Designing a minibinder against a dinitrogenase iron-molybdenum cofactor biosynthesis domain-containing protein from Bacterioplanoides

Target sequence: MKIAVASLNGETVCGQPGRCRTFILFDTDGFEVLEQENIEFSEDYVLQGFDPEKSHPVDKMDVLIASAIGEGLVNQLQQRDVIAVATNVKDAAEAAQRFLDGDLPIKDAKKKKKK

Starting binder sequence: QKKLAKKSKKKKIKLVDNMIIQFINYFKHKHDKEKVKEYIEIFKTIVDKYFDEFSVEDILKLFKKFWKLFLNNQ

Predicted structure:
């Protein structure tokens, strides 16, 4: 199970994964984290506004975790077979492990902003 | 060899249990609780039926499909 956590500093969970290009990838066997690496998508692969019909590096992930996630991004990731969740847990490694354990506290997705 | 097979079987059971807990955790407060229970029962039935044939990766793919299907039918 590959878990991507949005993070600006390689340690803590951040928000706005649609605009964020930096993630921590946790490679897991479904029970324990086996490896972790910091990854960065190129600017061409910012998720916000990316064509949902085109392949994206996020397609390799099983789960994406952030401190906040918009409904539009949840819907896009769902079409890519990526589970998207938001949490108030600050430590990225803790968030990934608690998802594996089934005890990660989960927040509601953000509703679309009016414009 | 047989020890490894039994260890792998125990890991698959634990994986399924953790996935069910996380599915419940995500959906129980926002959606129809009876529908959440229905999806879990179907997921368990399929996993139990094909348990020896499914890899860990197969179970994960099925779980993601159930997650997606539940979201789309809300």
């Amino acid at each position: 199970m590959k878990i991507a956590v949005a993070s600006l500093n390689g340690e803590t969970v951040c928000g706005q994964p649609g605009r964020c290009r930096t993630f921590i990838l946790f490679d897991t066997d479904g029970f324990e984290v086996l490896e972790q690496e910091n990854i960065e998508f190129s600017e061409d692969y910012v998720l916000q506004g990316f064509d949902p019909e085109k392949s994206h590096p996020v397609d390799k992930m099983d789960v994406l975790i952030a401190s906040a996630i918009g409904e539009g991004l949840v819907n896009q990731l769902q079409q890519r077979d990526v589970i998207a969740v938001a949490t108030n847990v600050k430590d990225a490694a803790e968030a990934a492990q608690r998802f594996l354990d089934g005890d990660l506290p989960i927040k509601d997705a953000k509703k679309k902003k009016k414009k | 060899q047989k020890k490894l097979a039994k260890k792998s079987k125990k890991k698959k059971i634990k994986l399924v249990d953790n996935m069910i807990i996380q599915f419940i955790n995500y959906f129980k407060h926002k959606h129809d609780k009876e529908k959440v229970k229905e999806y879990i029962e179907i997921f368990k039935t399929i996993v139990d039926k094909y348990f020896d044939e499914f890899s860990v990766e197969d179970i994960l793919k099925l779980f993601k499909k159930f997650w997606k299907l539940f979201l789309n039918n809300q």

All structures and outcomes here are computed predictions, and none has been confirmed by experiment.

Problem: What happens when the binder's third helix takes the edit F to M at position 63?

Solution: The edit is predicted to be damaging. F63 rests against the target's I83, a strand residue, whereas the methionine variant cannot be placed with confidence. A rigid ring probably covers this hydrophobic spot better than a flexible chain. The starting sequence remains the working design.

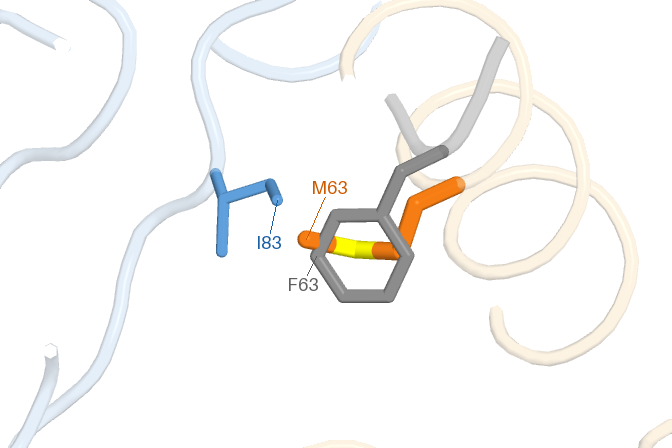
F to M at binder position 63 near the target's I83, with the old side chain gray, the new one orange and target residues blue. Here and below, any dashes link polar atoms that lie close in one sampled model; the discussion ignores those that don't recur across predictions.

Problem: How does K to R at position 30, in a binder loop, compare?

Solution: It is predicted to be tolerated, scoring level with the working design. Arginine keeps lysine's salt bridge to the target's D108, so either positive side chain seems to serve. Elsewhere, binder K11 loses its salt bridge to target D29. The edit is not kept.

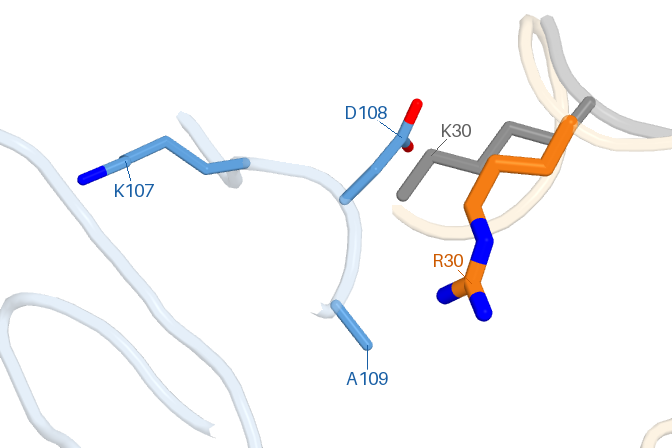
K to R at position 30, with the target's K107, D108 and A109.

Problem: What follows from Q to S at position 22, in the binder's first helix?

Solution: The variant scores far below the working design and is dropped. Q22 lies against the target's F99 and G102, and with serine no reliable binding arrangement emerges. Serine may be too short to reach them, and it is also less favorable in a helix.

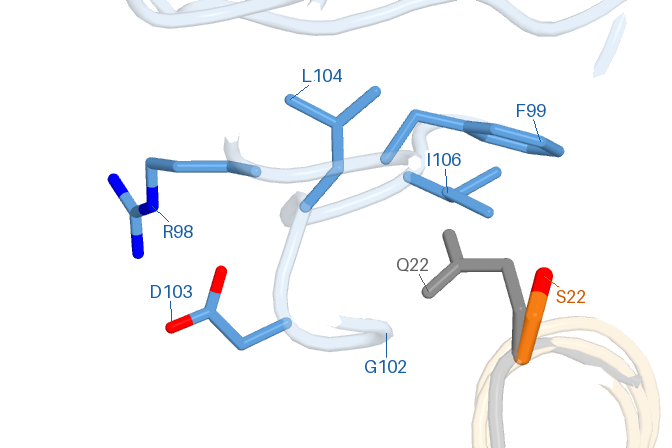
Q to S at position 22, laid onto the earlier pose, with the target's F99, G102 and neighbors.

Problem: What is the effect of L to F at position 15, also in the first helix?

Solution: This edit is predicted to be advantageous. Leucine touches only the target's G30, while phenylalanine reaches M1, G30 and F31, and binder M19 now meets target M1 too. The broad ring plausibly suits a patch where glycine leaves room between two hydrophobic side chains. The gain comes although binder K11 loses its salt bridge to target D29 and binder K14 leaves target F31. The F15 variant becomes the working design.

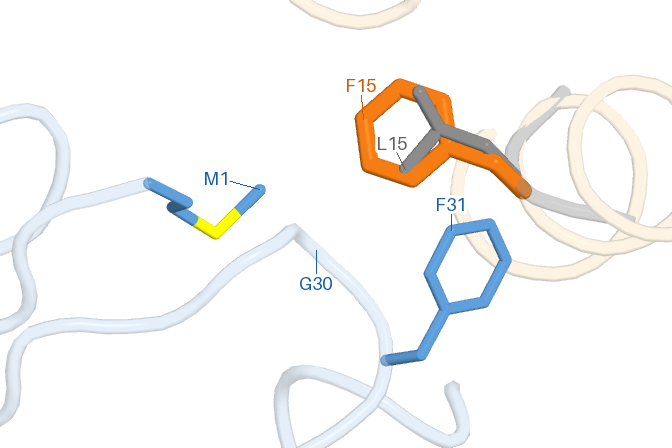
L to F at position 15, with the target's M1, G30 and F31.

Problem: How does the design fare with K to Q at position 64, in the third helix?

Solution: The prediction is severely damaging, so K64 stays. This lysine lies against the target's I83, forms a salt bridge with D62 and hydrogen bonds to the backbone of D81. With glutamine, the binder's placement becomes uncertain. A shorter, neutral side chain is probably a poor match for this acidic spot.

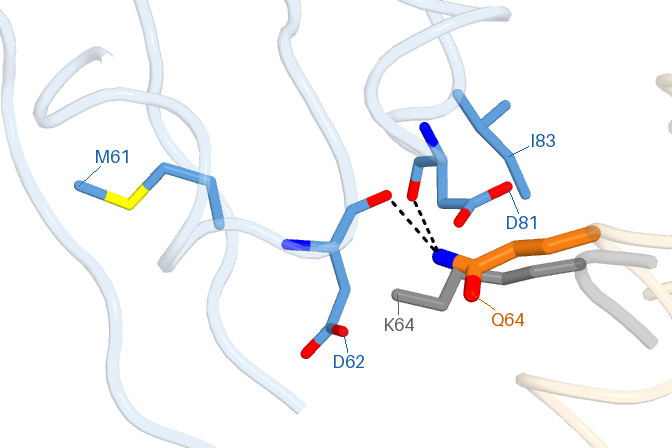
K to Q at position 64, with the target's M61, D62, D81 and I83.

Problem: Further along that helix, what does L to H at position 71 do?

Solution: It is predicted to be tolerated. Histidine retains leucine's contact with the target's Q78 and adds a hydrogen bond to N75. Meanwhile, the links from binder K30 to target D108 and from binder N72 to target Q78 disappear. Gains and losses may cancel, and the working design is unchanged.

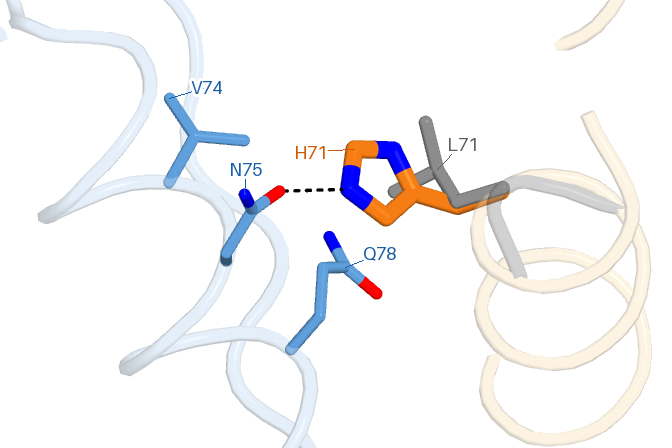
L to H at position 71, with the target's V74, N75 and Q78.

Problem: And N to Q at position 72, next door?

Solution: The variant scores about the same and is not adopted. N72 hydrogen bonds to the target's Q78, which the longer glutamine only grazes. That bond seems to contribute little, perhaps because water can replace it.

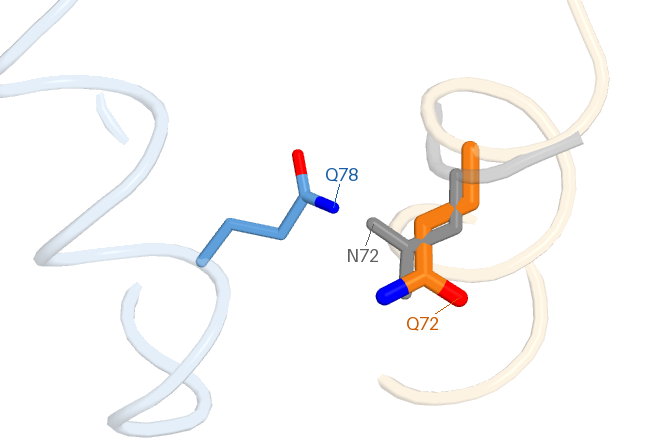
N to Q at position 72, with the target's Q78.

Problem: Back in the first helix, what comes of Q to A at position 22?

Solution: Alanine scores below the working design and is discarded. The contacts with the target's F99 and G102 give way to a faint touch on I106, and the binder shifts. Binder F15 moves from target G30 and F31 to F99, and binder N18 loses its hydrogen bond to the backbone of target L100. New contacts, including a salt bridge from binder K11 to target D101, do not compensate. Since alanine favors helices, lost reach is a likelier explanation than helix stability.

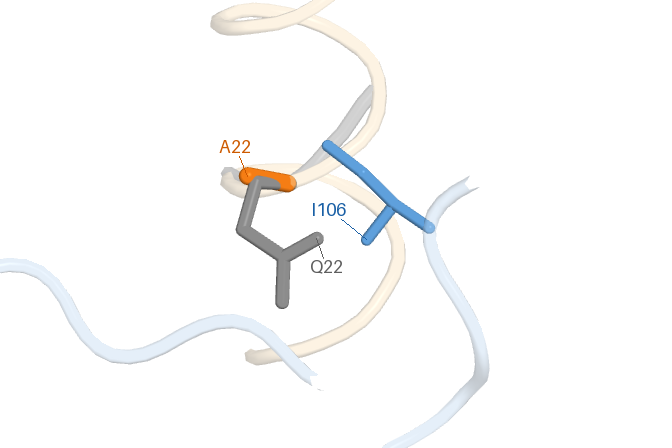
Q to A at position 22, with the old binder laid onto the new pose and the target's I106 drawn.

Problem: What does H to R at position 29, in a binder loop, bring?

Solution: The edit is predicted to be tolerated, with no real gain. Histidine has no consistent partner, while arginine hydrogen bonds to the backbone of the target's I106 and forms a salt bridge with D108. These additions may count for little because binder K30 already pairs with that aspartate. H29 stays.

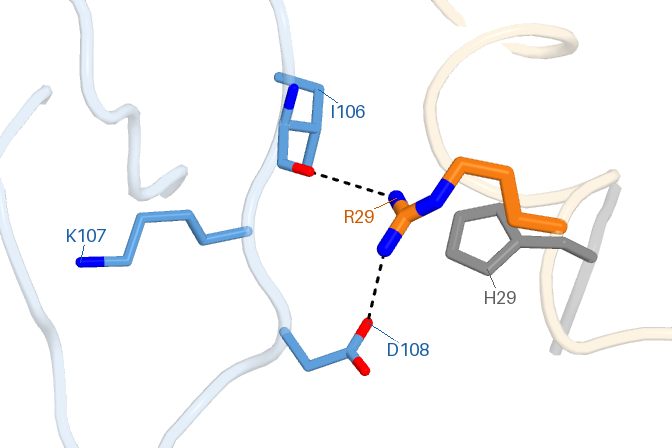
H to R at position 29, with the target's I106, K107 and D108.

Problem: What is the result of K to M at position 64?

Solution: It scores far below the working design and is set aside. Methionine still lies against the target's D62 and I83, but makes neither the salt bridge nor the backbone hydrogen bond. Binder Y26 and K30 also lose contact with target V85 and D108, respectively. Together with the glutamine trial, this suggests that the position needs lysine's charged tip as well as its hydrocarbon stem.

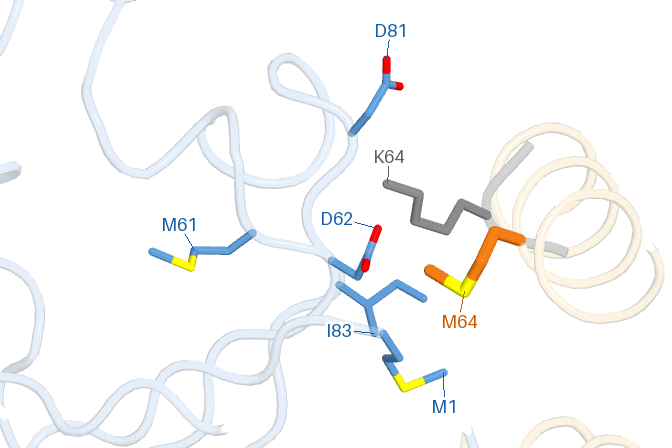
K to M at position 64, with the target's D62, D81, I83 and neighbors.

Problem: How does W to Y at position 67, in the third helix, turn out?

Solution: This edit is predicted to be strongly damaging and is not kept. Tyrosine preserves tryptophan's contact with the target's I83 and adds Q78, but the binder shifts. Binder F15 leaves target G30 and F31, and binder N18 no longer bonds to target L100, although binder K30 gains a salt bridge to target E71. Tyrosine's shape or projecting hydroxyl may favor a position that unseats the first helix.

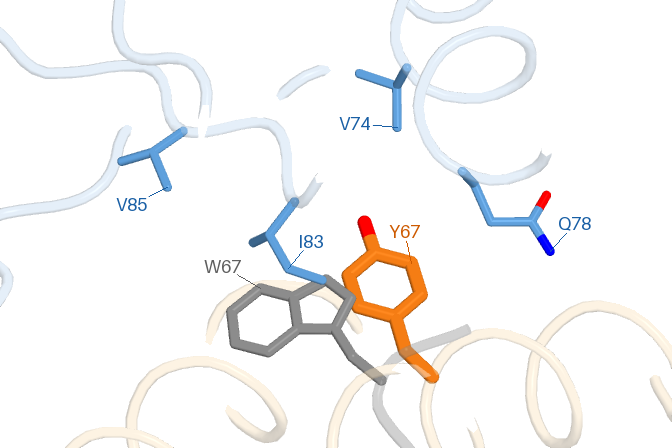
W to Y at position 67, with the target's V74, Q78, I83 and V85.

Problem: What happens with L to A at position 71?

Solution: Alanine is predicted to be tolerated. It only brushes the target's Q78, and the same links from binder K30 and N72 vanish as with histidine. Leucine's bulk therefore appears dispensable, but the working design stays as it is.

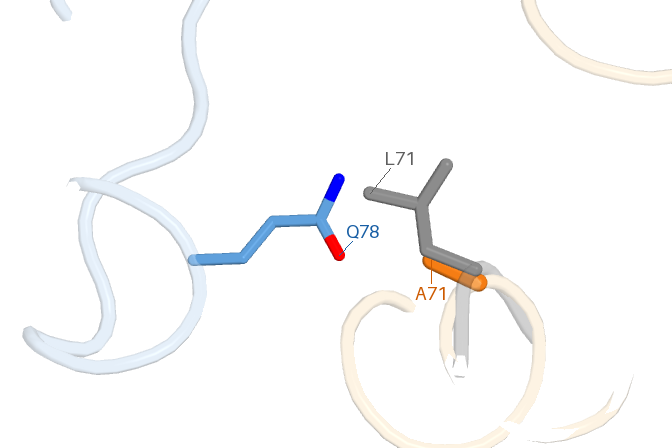
L to A at position 71, with the target's Q78.

Problem: What do three edits do together: K to R at position 3 in the first helix, with W to H at position 67 and L to Y at position 71 in the third?

Solution: The combination scores above the working design and replaces it, with all three edits carried forward. Position 3 has no lasting target contact before or after. H67 keeps the contact with target I83, and Y71 meets the hydrophobic V74 where leucine met Q78. In the first helix, binder K14 and N18 gain contact with target F31, and N18 hydrogen bonds to the backbone of target G30. A few contacts go, including binder F15 with target M1. A compact ring at 67 and a larger one at 71 may seat the binder better, but no edit can be credited alone.

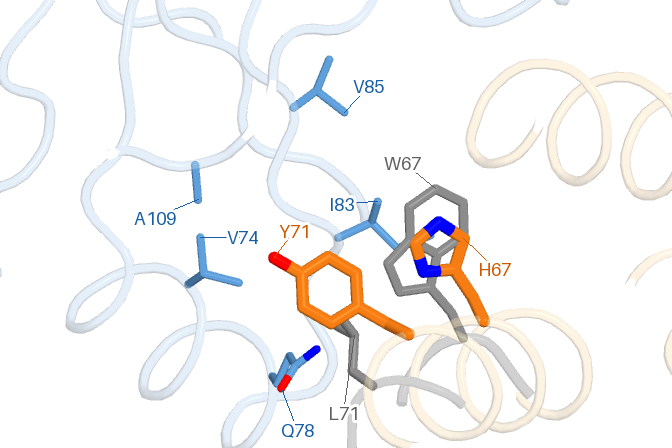
L to Y at position 71 and W to H at position 67, with the target's V74, Q78, I83, V85 and A109.

Problem: What about K to E at position 11, M to Q at position 19 and Q to I at position 22, all in the first helix?

Solution: Together they are predicted to be highly damaging, and none is kept. Beforehand, K11 skims the target's F31, M19 rests on M1, and Q22 lies against F99 and L100 while hydrogen bonding to the L100 backbone. Afterward, no dependable arrangement is found. Adding negative charge near an acidic loop, losing a hydrophobic contact and losing a hydrogen bond could each contribute.

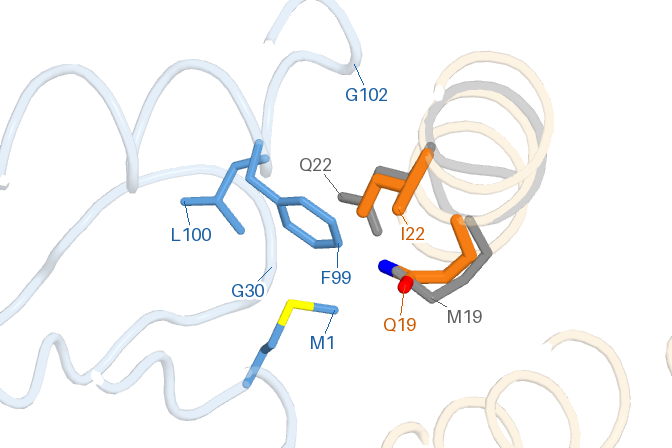
Q to I at position 22 and M to Q at position 19, laid onto the earlier pose, with the target's M1, G30, F99, L100 and G102.

Problem: What does Q to I at position 22 do alone?

Solution: It scores below the working design, though by less than the triple edit, so Q22 stays. The binder sits differently, with isoleucine against the target's I106 instead of F99 and L100. Serine, alanine and isoleucine all lack glutamine's length and amide, which suggests that these features help hold the helix in place.

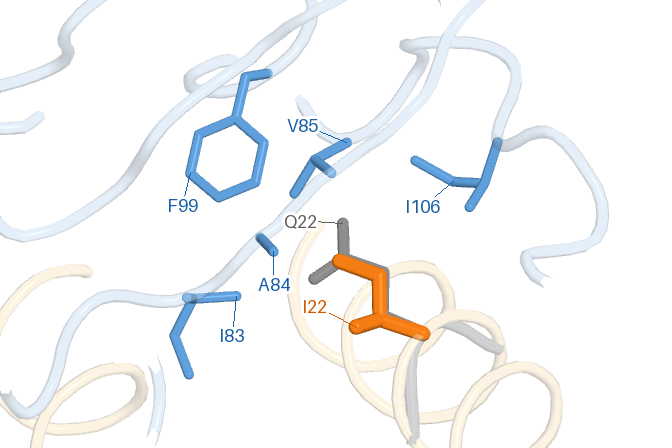
Q to I at position 22, with the old binder laid onto the new pose and the target's I83, A84, V85, F99 and I106 drawn.

Problem: How does F to I at position 51, in the second helix, affect the design?

Solution: The edit is predicted to be damaging and is dropped. Neither side chain has a steady target contact, so direct contacts cannot explain it. The first helix gains some packing, but binder N18 and Q22 lose their hydrogen bonds to the backbone of target G30 and L100. F51 may support the fold that positions them.

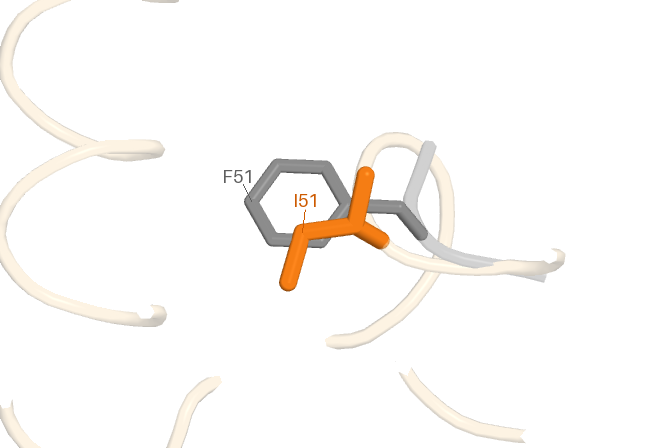
F to I at position 51, with no target residue close enough to draw.

Problem: What comes of V to I at position 56, in the third helix?

Solution: The variant scores level with the working design and is not adopted. Neither residue engages the target consistently, and the binder seems to accommodate the extra methylene group.

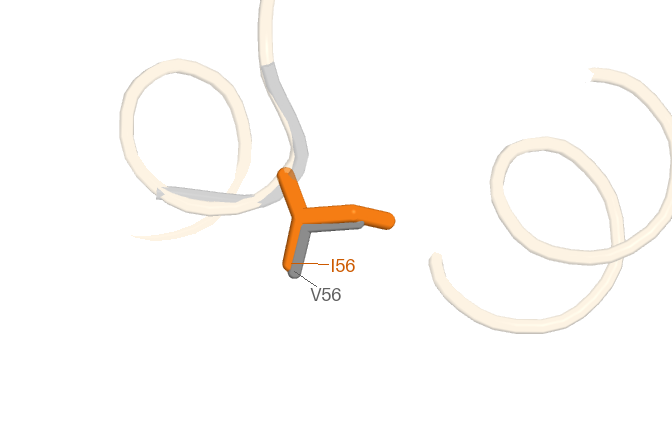
V to I at position 56, with no target residue close enough to draw.

The best design overall carries R3, F15, H67 and Y71. It scores far above the start, and its interface is predicted with confidence.

Final binder sequence: QKRLAKKSKKKKIKFVDNMIIQFINYFKHKHDKEKVKEYIEIFKTIVDKYFDEFSVEDILKLFKKFHKLFYNNQ

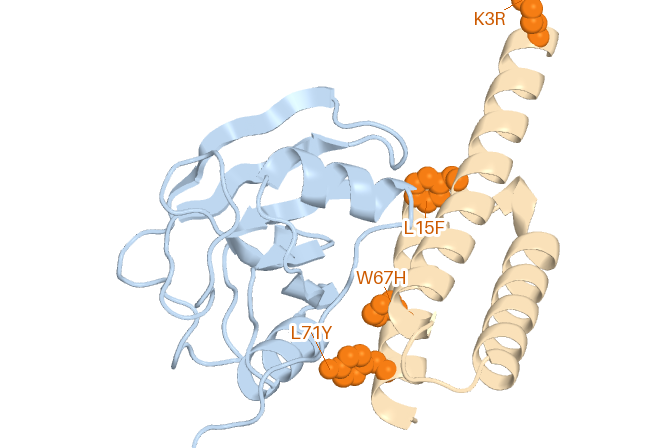
The final complex, with the target pale blue, the binder pale orange and the side chains that differ from the start as orange spheres.

For this target, the predictions favor a binder that engages through its first and third helices. In the first, they favor an aromatic ring at position 15 over the target's G30 and F31, and glutamine at 22 beside the target's F99 and L100. Binder N18, N25 and Y26 add hydrogen bonds to the target's backbone, though these positions were never edited. In the third helix, they favor phenylalanine at 63 against the target's I83 and lysine at 64 beside the target's D62 and D81. Histidine at 67 and tyrosine at 71 are favored as part of a combination with R3.

Binder positions 29, 30, 56, 71 and 72 accept the alternatives tried, and extra polar contacts there bring no predicted gain. The predictions argue against short or hydrophobic replacements at 22, methionine at 63, a neutral side chain at 64 and tyrosine at 67. They also favor keeping F51, even though it makes no steady contact with the target.